The site considered here, on DNA primase, sets a mixed chemical problem: greasy and aromatic surface lies beside charged side chains and strand backbone, so a binder has to cover the first without leaving the others unsatisfied. Structures and outcomes alike are computed, not measured, and the predicted effects on binding may be wrong.

The target chain, which may be one domain of the protein, is: MALEVKRKRVDVDLILDQEKAEQVAALGAGLERAMAQHVTEGGNAAVKRIAKQIDKLRDEVKDDTIRITLEALPLSQWRQVLEANIVTENGLPKQRIEDICADAIKLMARKTVPETPVEELANVMTELSDGQISPIWYAIRDLNAKLIDPKDALESASRIIRRQ
The starting minibinder is: SSDDEKYIEKIEKIAAIIYKLFKDPLANISDDELEKIADVFISLINKLKDKKKALNYFDLLLSFVRFFSPSPDLIEKVIDAQVEYVKRMNS

On the target, L75, W78, L82, I86, L92, P93, W137 and Y138 supply most of the nonpolar surface, while K94, D130, R141 and D142 supply charge. The binder meets them with its helix 1, the loop after it, helix 3 and the loop that follows. Each design below is built on the parent, meaning the best design up to that point; the first parent is the starting minibinder.

The first design carries E to N at position 12 and S to V at position 69, a pair that is predicted to be a large loss for binding, so the parent stays. In the parent, binder E12 on helix 1 only grazes target L92, while the backbone of S69, in the loop after helix 3, hydrogen-bonds to target Y138. The model no longer places the variant reliably. Valine's branched bulk may disturb that loop, though the two substitutions are not separated.

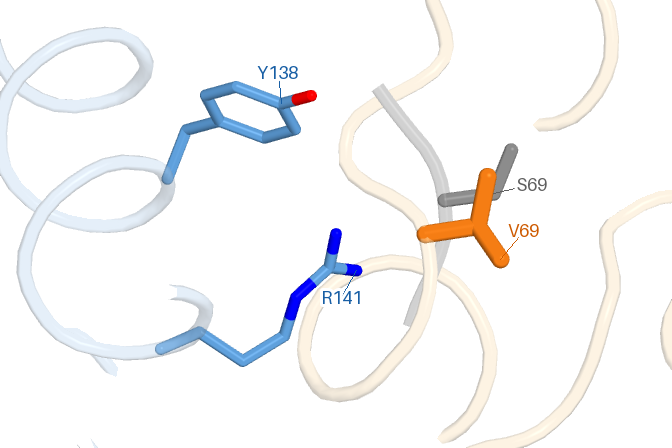
Close-up of S69V with target residues Y138 and R141; the old side chain is gray, the new one orange and the target blue. Only one of the repeated predictions is pictured each time, with dashes for its possible hydrogen bonds; the text goes by what most predictions agree on, which may be fewer bonds.

Mutant: D to I at position 24, N to W at 28, E to Y at 33 and F to Q at 68; predicted classification: strongly affinity-reducing. The parent is unchanged. Binder N28 packs against target L147, E33 on helix 2 against P150 and L154, and the backbone of F68 hydrogen-bonds to R141; D24 makes only slight contact with L82 and I148. None of this survives in a dependable pose. Swapping small or polar loop residues for large nonpolar ones may be poorly tolerated, but four changes arrive together.

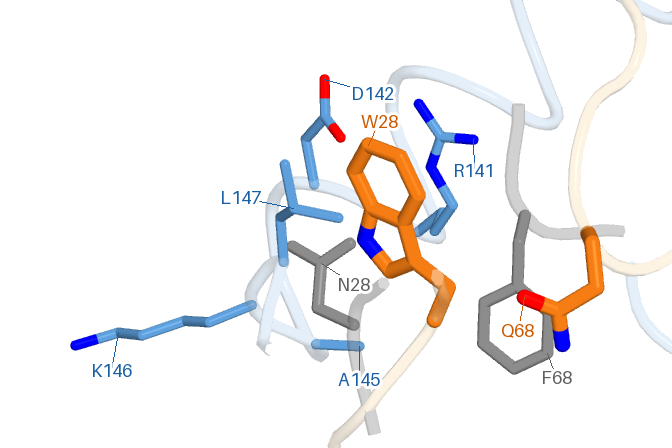
Close-up of N28W and F68Q with target residues R141, D142, A145, K146 and L147.

For the variant with N to D at position 56 and S to N at position 63, both on helix 3, the predicted binding affinity improves, and this design becomes the parent. Before, binder N56 brushes target N90 and L92, and S63 brushes Q95. Now D56 packs against N90, while the N63 side chain packs on K94 and hydrogen-bonds to the backbone of Q95. Binder F22 also gains packing on K94 and a backbone hydrogen bond to Q95. Asparagine's longer polar side chain plausibly helps at 63, although the pair shares the credit.

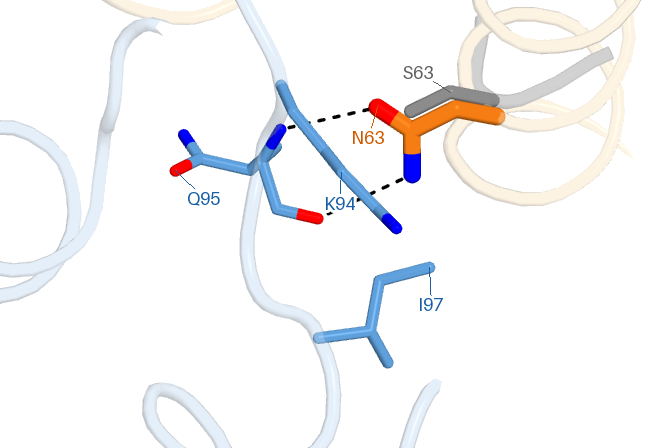
Close-up of S63N with target residues K94, Q95 and I97.

F to A at position 22, A to W at 27, F to E at 67 and F to Y at 68 together are a large predicted loss for binding, and the parent is kept. Binder F22 lies on target I86, P93, K94 and Q95, and F67 on L82, Q95, I97 and W137. F68 and A27 have only light contacts, F68 with Y138 and R141. The variant has no trustworthy pose. A likely reason is that alanine gives up aromatic surface and glutamate puts charge against nonpolar neighbors.

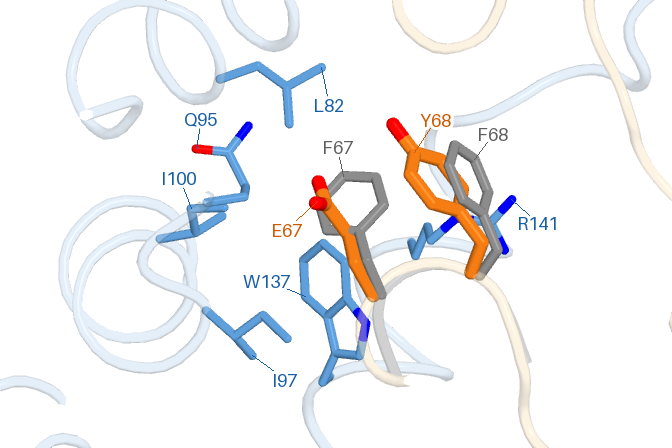
Close-up of F67E and F68Y, laid onto the earlier design's pose, with target residues L82, Q95, I97, I100, W137 and R141.

Mutant: F to L at position 67 and S to W at position 69; predicted classification: strongly affinity-reducing. The parent stands. F67 of the binder packs among target L82, Q95, I97 and W137 and makes a backbone hydrogen bond to W137; next to it, the S69 backbone bonds to Y138. Neither arrangement is recovered with confidence. Leucine is still nonpolar, so the much larger tryptophan in the loop may be the heavier burden, but the design cannot tell them apart.

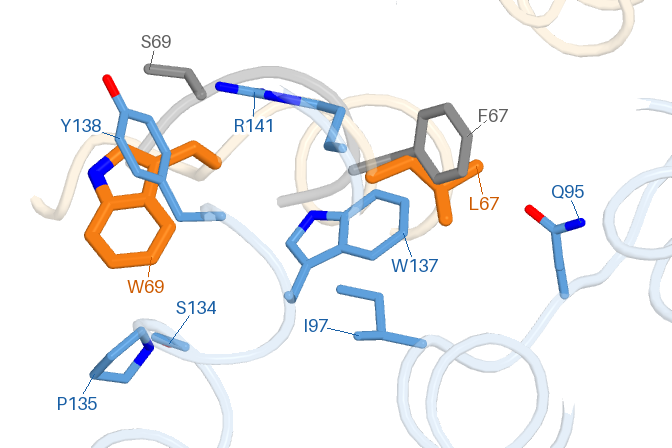
Close-up of F67L and S69W with target residues Q95, I97, S134, P135, W137, Y138 and R141.

For the variant with K to R at position 10, I to H at 14, P to F at 25 and S to E at 69, the predicted binding affinity declines sharply, leaving the parent in place. Binder K10 packs on target Q164 and I14 on I160, both from helix 1. In the following loop, P25 packs on L75 and R79 and its backbone hydrogen-bonds to W78. These contacts cannot be traced in the variant, whose placement is unreliable. Phenylalanine lacks proline's rigidity, which may matter in this loop.

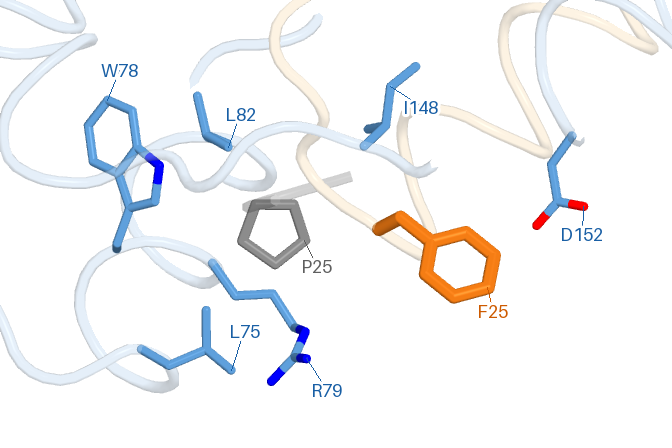
Close-up of P25F, laid onto the earlier design's pose, with target residues L75, W78, R79, L82, I148 and D152.

F to Y at position 22, S to T at 69, P to R at 70 and E to S at 84 are, as a set, a predicted loss for binding, and the parent remains. Binder Y22 still packs on target I86, P93 and Q95 but drops K94 and the backbone bond to Q95. T69 loses its backbone bond to Y138. R70 keeps P70's packing on Y138 and adds a salt bridge with D142, though it sits near the like-charged R141. Position 84 touches nothing before or after. The new salt bridge apparently does not repay the lost contacts, which include those of D56 with N90 and N63 with K94.

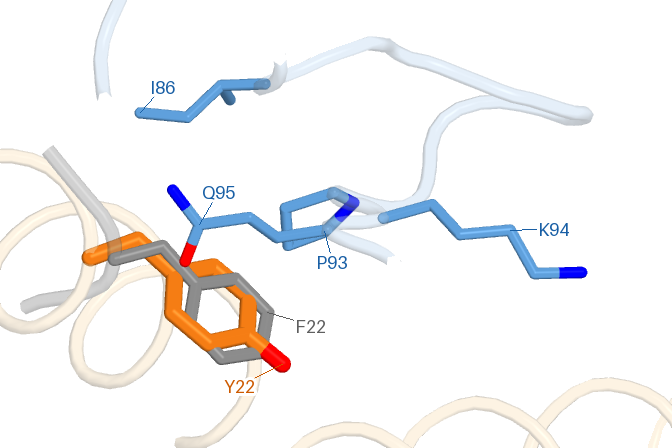
Close-up of F22Y with target residues I86, P93, K94 and Q95.

Mutant: F to Y at position 22, A to S at 27, N to G at 28 and P to D at 70; predicted classification: strongly affinity-reducing. The parent is retained. Y22 of the binder now touches only target I86 and Q95. N28 had hydrogen-bonded to R141 and packed on L147; G28 has just a backbone-to-backbone bond with I148, plausibly because glycine has no side chain to offer. S27 makes slight contacts, as A27 did, and D70 keeps the packing on Y138. The backbone bond from P25 to W78 also disappears.

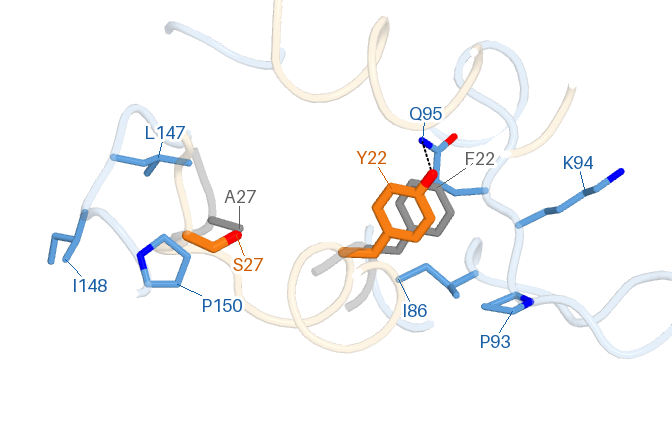
Close-up of F22Y and A27S with target residues I86, P93, K94, Q95, L147, I148 and P150.

For the variant with I to P at position 14, L to W at 26, N to E at 63 and F to L at 68, the predicted binding affinity falls by a large margin, and the parent carries on. Binder I14 packs on target I160, L26 on L75 and K146, and N63 on K94, with its bond to the Q95 backbone; F68 is a light neighbor of Y138 and R141. The variant's pose cannot be trusted. Proline within helix 1 is a plausible culprit, since it disrupts helices, but it is not tested alone.

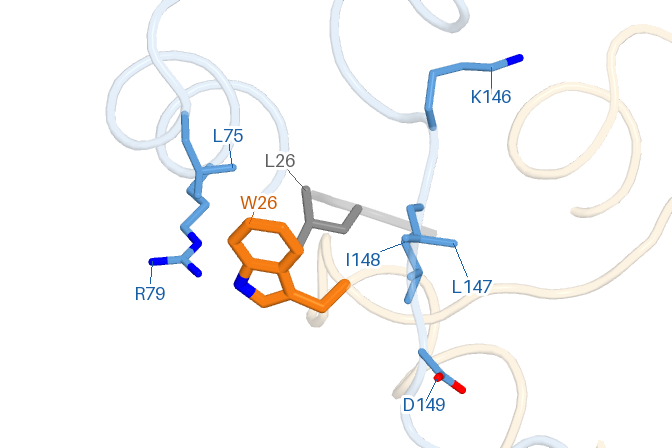
Close-up of L26W with target residues L75, R79, K146, L147, I148 and D149.

K to I at position 10, Y to R at 19, L to R at 26 and L to A at 44 combine into a large predicted loss for binding, so the parent does not change. Binder Y19 packs on target I86 and P93, L26 on L75 and K146, and K10 on Q164, which L44 barely reaches. No reliable pose remains. Arginine at 19 would set charge against nonpolar residues, and at 26 it would add positive charge near K146, a likely penalty.

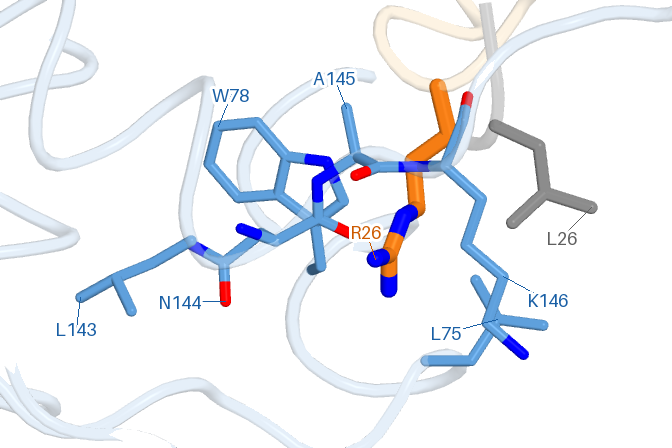
Close-up of L26R, laid onto the earlier design's pose, with target residues L75, W78, L143, N144, A145 and K146.

Mutant: I to F at position 14, K to L at 23, Y to V at 57 and F to L at 68; predicted classification: strongly affinity-reducing. The parent holds. Binder K23 packs beside target E83, Y57 on helix 3 covers L92, and I14 rests on I160, while F68 has only faint contact. The variant is not placed with confidence. Leucine cannot offer E83 the opposite charge that lysine does, and valine has less surface than tyrosine for L92; either might contribute.

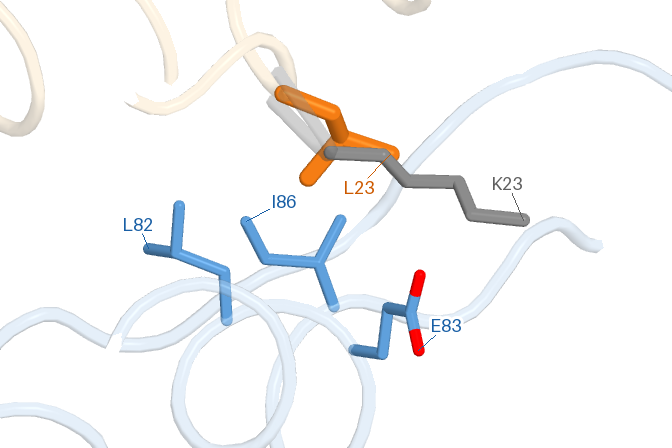
Close-up of K23L with target residues L82, E83 and I86.

For the variant with I to Y at position 29 and L to A at position 60, the predicted binding affinity declines, and the parent is kept. Position 29 has no steady target contact in either design. Binder L60 packs on target L92 and P93; A60 keeps L92, loses P93 and picks up K94. I18 gains packing on P93, while I14 lets go of I160. The smaller nonpolar surface of alanine is the likeliest reason, since position 29 lies away from the target.

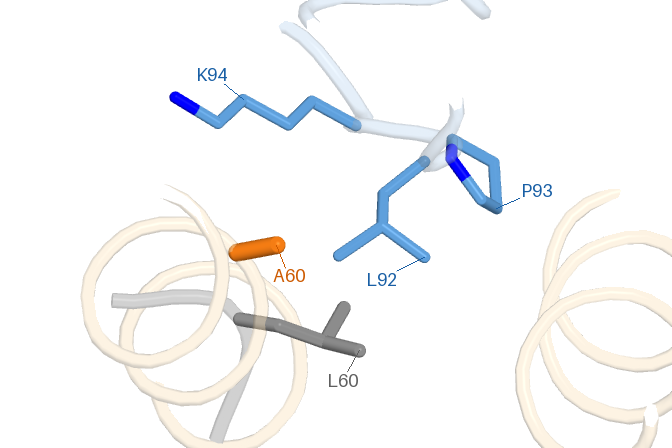
Close-up of L60A with target residues L92, P93 and K94.

E to D at position 12, Y to L at 19, F to A at 67 and P to R at 70 are together a predicted gain for binding, and this design becomes the parent. Binder L19 keeps target P93 but gives up I86. A67 sheds the packing on L82, Q95, I97 and W137, yet its backbone bonds to both W137 and R141. R70 stays on Y138 and forms a salt bridge with D142, again close to R141. D12 touches nothing steadily. The salt bridge may help, but it also appears in a losing design, and the contacts do not fully explain the gain.

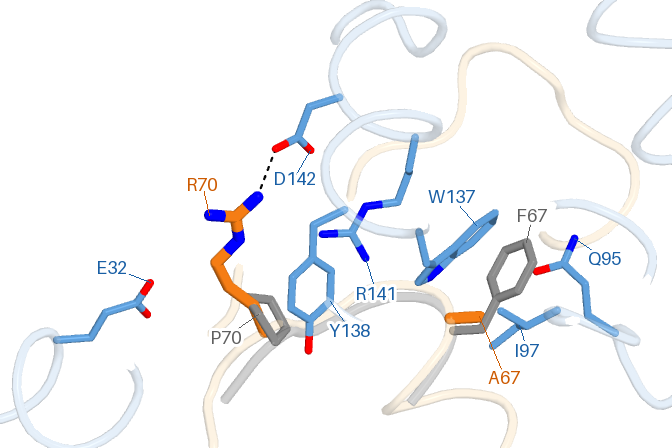
Close-up of F67A and P70R with target residues E32, Q95, I97, W137, Y138, R141 and D142.

Mutant: F to W at position 22 and L to R at position 26; predicted classification: strongly affinity-reducing. The parent stays. Binder W22 holds target P93, K94 and Q95 and hydrogen-bonds to Q95, but it loses I86 and the backbone bond. R26 still packs on L75, as L26 does. D56 and N63 no longer pack on N90 and K94. Tryptophan's greater size may push these neighbors out of register, though R26 could share the blame.

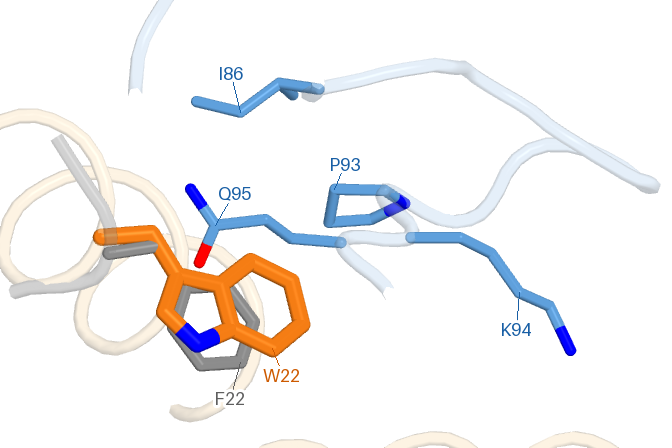
Close-up of F22W with target residues I86, P93, K94 and Q95.

For the variant with F to W at position 22 and L to G at position 62, the predicted binding affinity again drops steeply, and the parent is unchanged. W22 of the binder makes the same contacts as in the previous design, without I86. D59 gains a salt bridge with target K94, but D56 loses N90 and L60 loses L92. Position 62 never touches the target; glycine there may loosen helix 3, so tryptophan cannot be blamed alone.

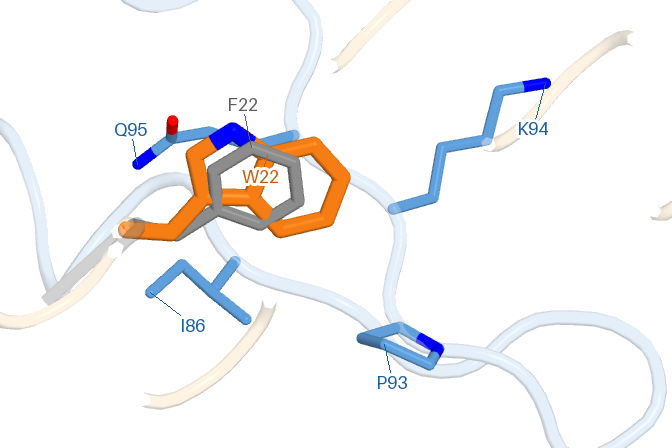
Close-up of F22W with target residues I86, P93, K94 and Q95.

The best design overall is therefore the one that joins D56 and N63 with D12, L19, A67 and R70, and it is predicted to bind far better than the starting minibinder: SSDDEKYIEKIDKIAAIILKLFKDPLANISDDELEKIADVFISLINKLKDKKKALDYFDLLLNFVRAFSRSPDLIEKVIDAQVEYVKRMNS

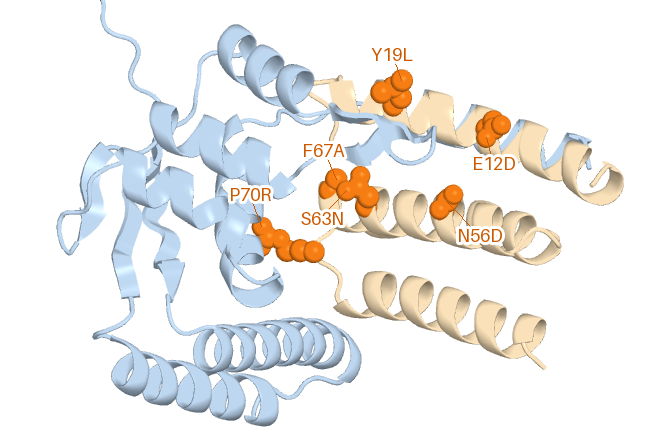
The whole final complex, with the target pale blue, the binder pale orange and the side chains that differ from the start as orange spheres.

For this target, the predictions favor a nonpolar core on binder helices 1 and 3. Phenylalanine at 22 serves I86, P93, K94 and Q95; alanine, tyrosine and tryptophan all accompany losses there, though never alone. Leucine at 60 suits L92 and P93, and alanine looks too small. Beside them, aspartate at 56 and asparagine at 63 suit N90, K94 and the Q95 backbone, a benefit shown only for the pair. In the loop after helix 1, P25, L26 and N28 are best left alone, since every replacement tried sits in a losing design. The same holds for S69 and F68, whose backbones can bond to Y138 and R141. Alanine at 67 and arginine at 70 belong to the best design, but their separate worth is unresolved: leucine and glutamate at 67 appear only in losing designs, and arginine at 70 appears in one as well. What the predictions advise against is bulk in the loops, charge against the nonpolar patch, and trading away several established contacts for one new salt bridge.